# Designing a minibinder against a Tie-1 fibronectin domain

The site on this fibronectin type-III domain of the human receptor tyrosine kinase Tie-1 mixes hydrophobic, polar and acidic side chains across strands and loops. A binder must cover the greasy parts without stranding polar groups away from water. All structures and binding effects here are computed, not measured.

Target sequence: PPVPLAAPRLLTKQSRQLVVSPLVSFSGDGPISTVRLHYRPQDSTMDWSTIVVDPSENVTLMNLRPKTGYSVRVQLSRPGEGGEGAWGPPTLMTTDCPEP

Starting 70-residue minibinder: DDDFDFVVFFYFRDDGRSFAYYYVRNNGDEGEDYTVELTRAERRALRRAIRRGDARRALRLLRRARRRSS

Predicted complex (target, then binder):
């Protein structure tokens, strides 16, 4: 199964919003059939929010808490049985302070 | 003010029709996801709301488009 070699990249940030690229390099053969994104506030007791994303499109996380770090990671899958890979490394993405 | 999680991305099909995928989770719920086709006007309004960071307006626009197409 594919193994992500990097965490997702932060493209832009605002006080309550992050734009994230879920596209990452990976080891193993493609094609990649499914990309999943995990996120949650750092130090949260909540379960991860998990969504299926299109790796060719940037993803906007809306309505976030200001001045808050979010842990974000991706998982890749190939088609077929046994194609689901392990979660890649997480990264911390921090929203800006409240808008002046 | 922080009573829901909300994620959105856009894509379009080879025929040029515009779509948005969105995910929303209210406090304590598992969350729901939807795909909705957008008219050109809806896409423009939604992009503006997202650019401004106006999450409540963006969600209202998406829900309205979903109801229109259902």
């Amino acid at each position: 199964p594919p193994v992500p070699l990097a965490a997702p990249r932060l493209l832009t940030k605002q006080s309550r919003q992050l734009v994230v690229s879920p596209l990452v390099s990976f080891s193993g053969d493609g094609p990649i059939s499914t990309v999943r994104l995990h996120y949650r506030p750092q130090d949260s007791t909540m379960d991860w929010s998990t969504i299926v994303v299109d790796p060719s499109e940037n993803v906007t996380l809306m309505n976030l808490r200001p001045k808050t770090g979010y842990s974000v990671r991706v998982q890749l899958s190939r088609p077929g049985e046994g194609g689901e890979g392990a979660w890649g490394p997480p990264t911390l993405m921090t929203t800006d302070c409240p808008e002046p | 003010d922080d009573d829901f999680d909300f994620v959105v991305f856009f894509y379009f099909r080879d025929d040029g029709r515009s779509f948005a995928y969105y995910y929303v989770r209210n406090n304590g719920d598992e969350g729901e996801d939807y795909t909705v086709e957008l008219t050109r006007a809806e896409r423009r309004a939604l992009r503006r709301a997202i650019r401004r960071g106006d999450a409540r307006r963006a969600l209202r626009l998406l829900r309205r488009a979903r109801r229109r197409s259902s």

Each design mutates the parent, meaning the best design so far. Residues belong to the binder unless labelled as the target's.

Design 1. When you put D2W and D5V into the binder, predicted affinity falls. In the parent, loop residue D2 only grazes target R16 and N63, while D5 on strand 1 hydrogen-bonds to target S49. Valine cannot make that side-chain bond, but the variant has no reliable pose, so the cause is uncertain.

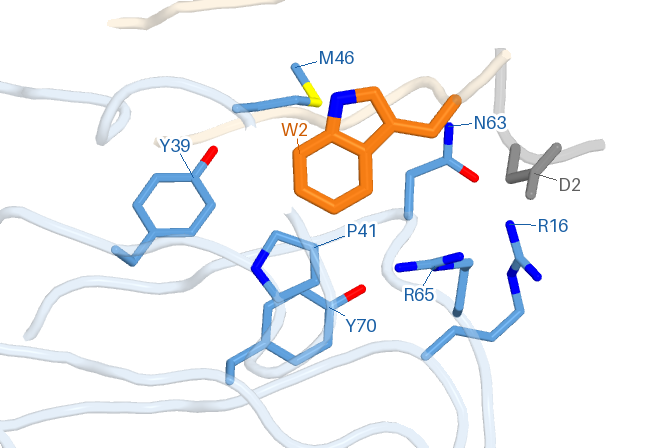
D2W near target R16 and N63, with the old side chain gray, the new one orange and target residues blue. Throughout, dashed lines are the polar contacts of just the one model drawn; a bond that most other predictions lack is treated as absent in the text.

Design 2. Following F6W and V8I, the binder is expected to bind less tightly. These strand 1 positions pair their backbones with target M62 and T60 in the parent, and F6 also rests against that methionine. Bulkier side chains may disturb the pairing, though no dependable pose emerges to confirm it.

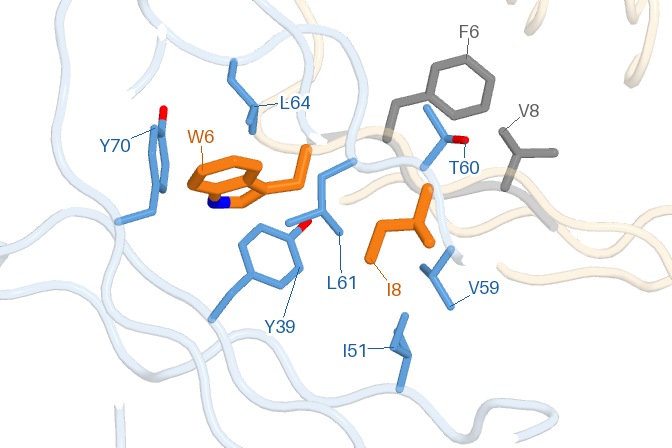
F6W and V8I overlaid on the parent's pose, near target Y39, T60 and L61.

Design 3. The V8R, R25N variant probably binds more weakly, according to the prediction. V8R puts a long, charged side chain where the backbone meets target T60, and R25N shortens the strand 2 residue that hydrogen-bonds to target S49. Either could hurt, and the variant cannot be placed with confidence.

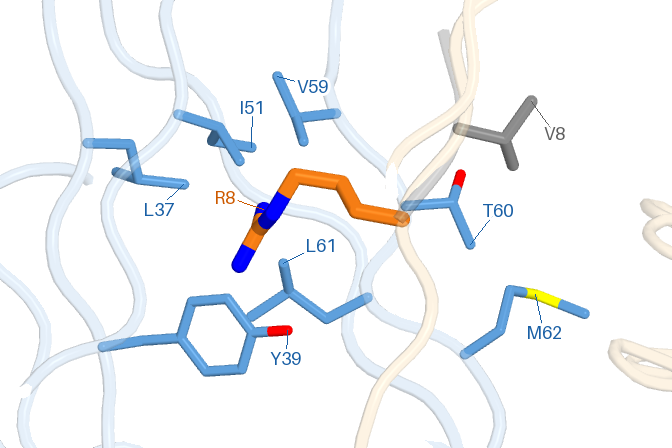
V8R overlaid on the parent's pose, near target V59, T60 and L61.

Design 4. With Y21F and D33Q, the binder is predicted to bind far more strongly than the parent. On strand 2, position 21 gives up its faint contact with target I51 and V52, while position 33 on strand 3 begins to brush them. Y23 settles against target S49 as D5 loses its bond there. These small changes do not explain so large a gain, though removing a negative charge near an acidic surface may help. Both mutations carry forward.

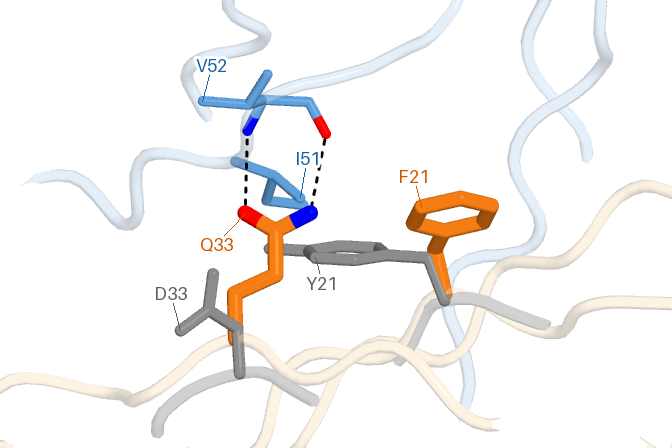
Y21F and D33Q beside target I51 and V52.

Design 5. When you add F6N, Y11L and F21Y, modelled affinity rises. Where F6 leans on target M62, N6 sits against target Y39 and hydrogen-bonds to both it and the target N63 backbone, a role suited to an amide. Position 11 trades packing on target D54 for a light touch on target E57, and the restored Y21 skims target V52. The pose shifts too: V7 now pairs with the target M62 backbone and V8 takes over its contact with target Y39, suggesting that strand 1 slides by one residue. This becomes the parent, with Q33 retained.

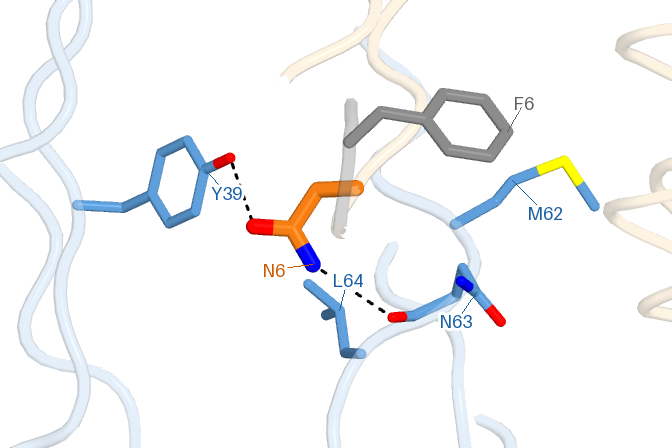
F6N among target Y39, M62, N63 and L64.

Design 6. Following L11F and F12H, the binder is predicted to bind less tightly. Position 11 hardly reaches target E57 with either side chain. F12 lies against that glutamate, whereas H12 only grazes it and target D54. Looser packing, along with the loss of N6's bond to target N63, may outweigh new hydrogen bonds from R25 and Q33.

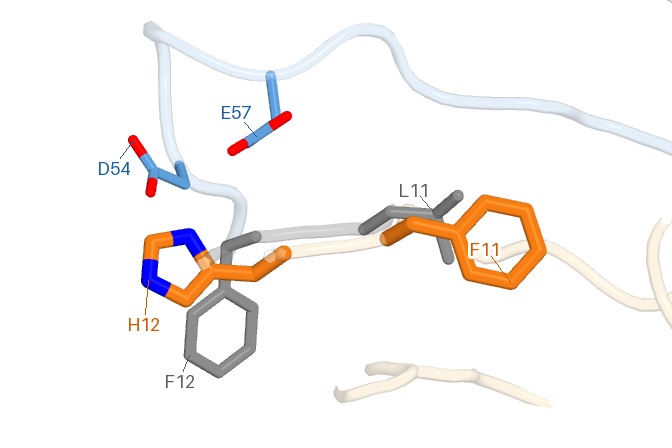
L11F and F12H near target D54 and E57.

Design 7. The A55E, A58L variant is expected to bind far more weakly. Both helix 2 alanines sit against target M62, and A55 also meets target N63. Such close packing may leave no room for larger or charged groups, although there is no trustworthy pose in which to check.

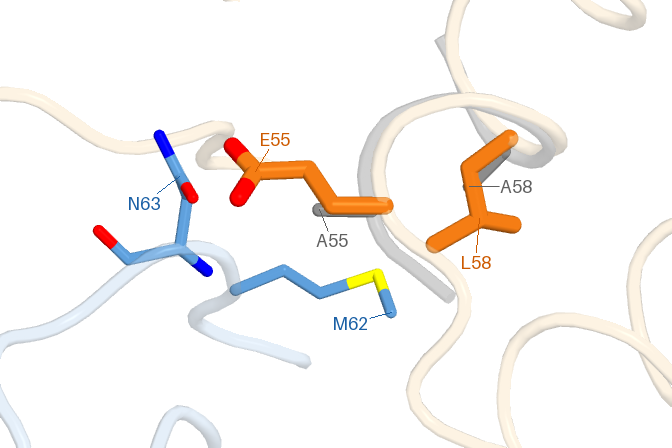
A55E and A58L overlaid on the parent's pose, beside target M62 and N63.

Design 8. With V7P and D14P, modelled binding is far weaker than the parent's, and the pose is unresolved. V7 shares a backbone hydrogen bond with target M62, while D14 has no lasting target contact. Proline lacks a backbone NH and fits strands poorly, so it could disrupt either the pairing or the binder's own fold.

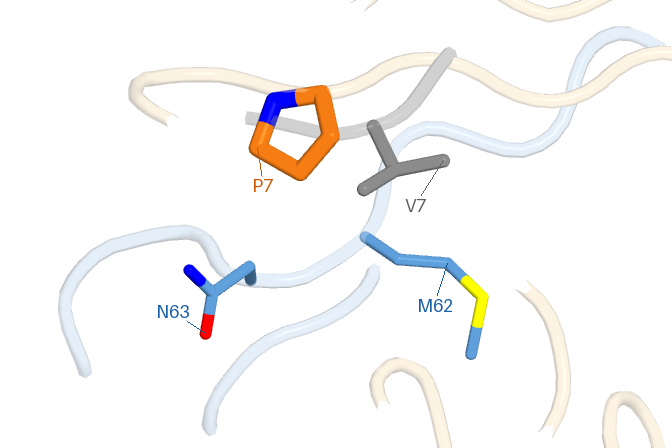
V7P overlaid on the parent's pose, beside target M62 and N63.

Design 9. When you put F12K and I50T into the binder, predicted affinity rises. Position 12 exchanges packing against target E57 for a salt bridge with target D54, a plausible benefit beside an acidic loop. On helix 1, T50 keeps the backbone bond to target Q17 but drops I50's contacts with target Q14 and T60. F10 gains contact with target V59, and Y23 hydrogen-bonds to target S49. Neither mutation is tested alone, and both carry forward.

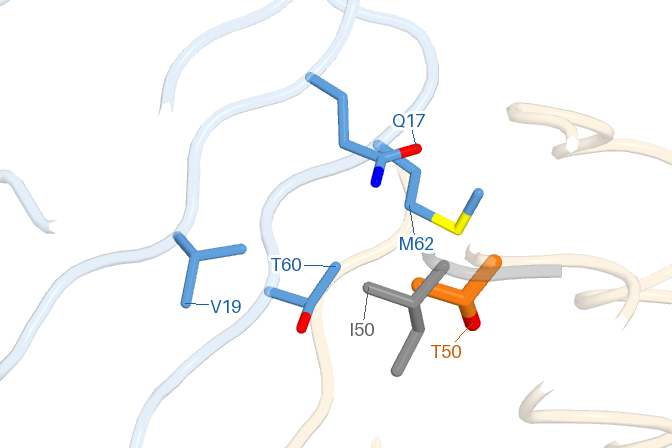
I50T near target Q17, V19, T60 and M62.

Design 10. Following F4V, K12M and Q33E, the binder is expected to bind far less tightly. Valine shrinks the side chain resting on target N63, methionine cannot form the salt bridge to target D54, and glutamate brings negative charge to where Q33 contacts target I51 and bonds to the target V52 backbone. All three could contribute, but no reliable pose is available.

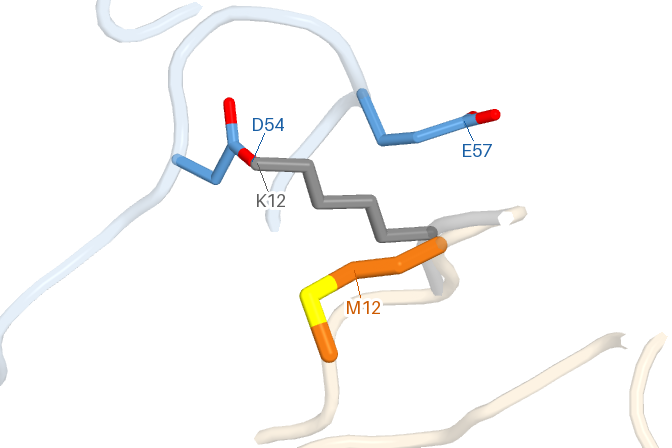
K12M near target D54 and E57.

Design 11. The F10S, R25K variant is predicted to bind more weakly. F10 spans target V53, D54, E57 and V59; serine keeps only the valines, adding a bond to the target N58 backbone. K25 loses arginine's hydrogen bonds to target S49 and the target D47 backbone, suggesting that charge alone cannot replace the branched guanidinium group.

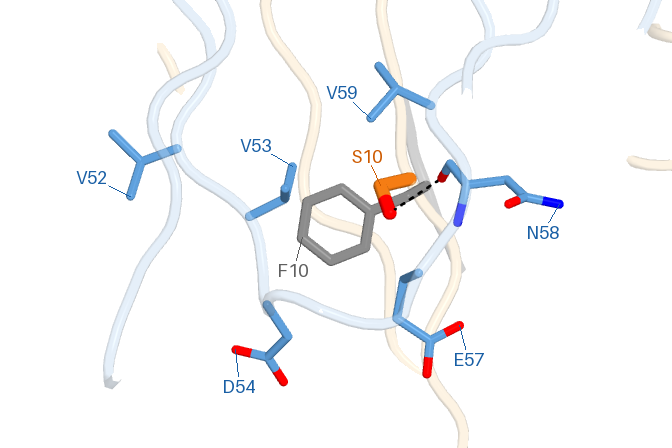
F10S among target V53, D54, E57, N58 and V59.

Design 12. With F9Y and F10I, computed binding is weaker than the parent's. Y9 preserves backbone pairing with target T60 but loses contact with target M62, and I10 no longer reaches target D54. Even these conservative mutations seem to cover the surface less well than two phenylalanines.

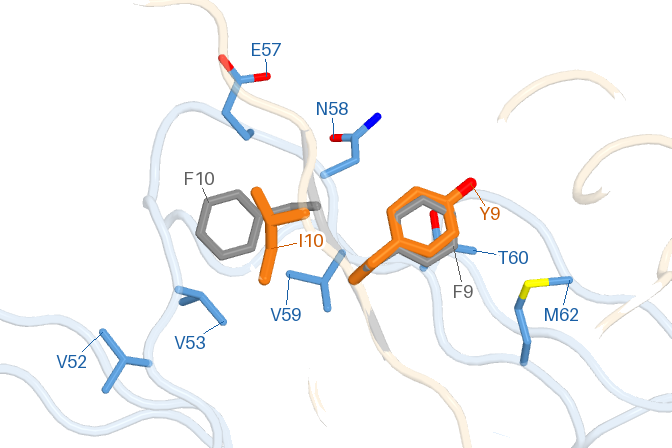
F9Y and F10I near target V53, V59, T60 and M62.

Design 13. When you introduce V8F and F9L, predicted affinity falls sharply. V8 nestles among target Y39, I51 and L61, whereas F8 leaves the leucine for target S49. L9 keeps the backbone bond to target T60 but no longer packs against it. D5 and Y23 also lose hydrogen bonds, so the altered shapes may unsettle the wider interface.

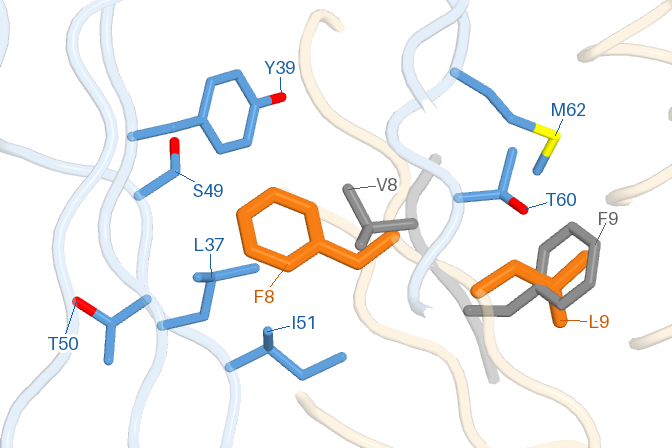
V8F and F9L near target Y39, S49, I51, T60 and M62.

Design 14. Following D5L and F9N, the binder is expected to bind far less tightly. L5 keeps its backbone bond to target N63 and adds contact with target M62. N9 abandons target T60 and M62 and hydrogen-bonds to the backbone of target D54, E57 and N58. N6 leaves target Y39 and replaces V7 opposite target M62, suggesting that the strand slips back toward its starting register.

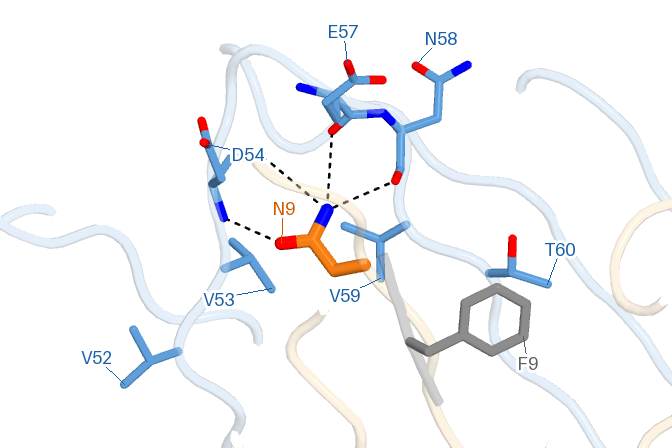
F9N among target V53, D54, E57, N58 and V59.

Design 15. The F9E, F10H, R25K variant is predicted to bind far more weakly. Polar residues replace the phenylalanines covering target T60, M62, V53 and V59, and lysine replaces the arginine bonded to target D47 and S49. Lost hydrophobic burial is a reasonable guess, with no dependable pose to support it.

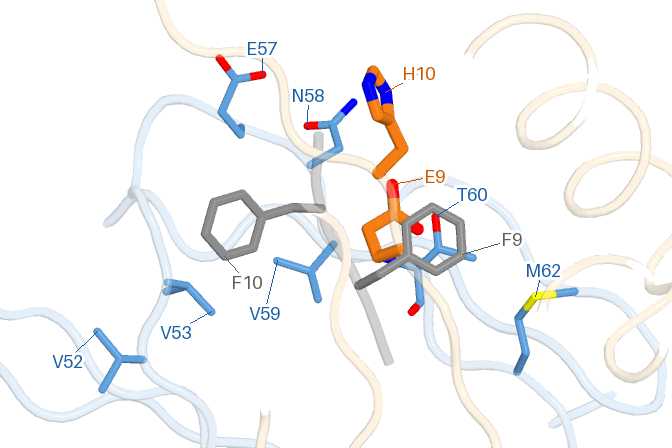
F9E and F10H overlaid on the parent's pose, near target V53, V59, T60 and M62.

Design 16. With V8I and F10A, modelled binding is far weaker than the parent's. I8 keeps valine's partners and also reaches target S49 and T50, while A10 loses target D54 and E57. N6 stops packing against target Y39, and Y23 loses its bond to target S49. Crowding at position 8 and the missing ring at position 10 may both contribute.

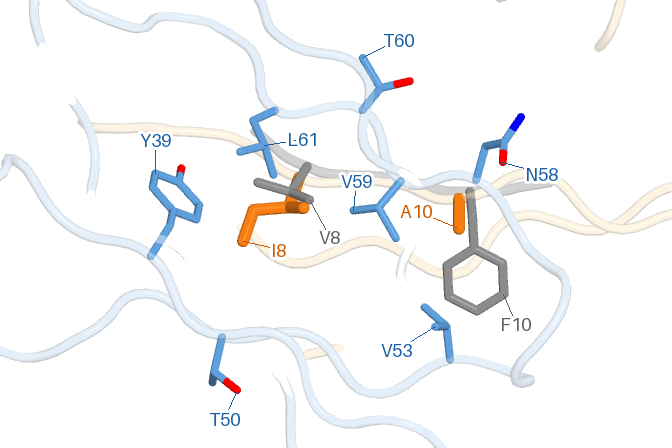
V8I and F10A near target Y39, T50, V53, V59 and L61.

The best overall is design 9, predicted to bind far more strongly than the start. It carries F6N, Y11L, F12K, D33Q and I50T.

Final sequence: DDDFDNVVFFLKRDDGRSFAYYYVRNNGDEGEQYTVELTRAERRALRRATRRGDARRALRLLRRARRRSS

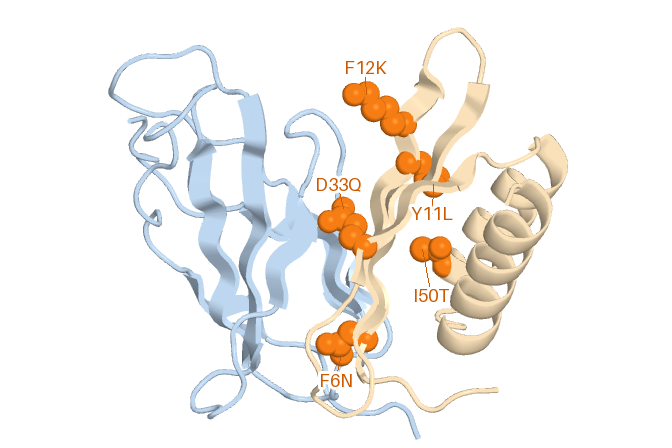
The final complex, with the target pale blue, the binder pale orange and side chains that differ from the start as orange spheres.

For this target, the predictions favor a binder strand whose backbone pairs with target M62 and T60 through positions 7 and 9. Side-chain preferences are inferences, since the mutations all come in groups. They point to a compact valine at 8 against target Y39, I51 and L61, and phenylalanines at 9 and 10 covering target T60, M62, V53 and V59. Small alanines at 55 and 58 appear to let helix 2 close over target M62.

Around this core, the predictions favor matched polar groups: N6 for target Y39, K12 for target D54, Y23 and R25 for target S49, and neutral Q33 for the target V52 backbone. They disfavor proline in the pairing strand, extra bulk at 8, 55 or 58, negative charge at 33, and replacement of F9, F10 or R25.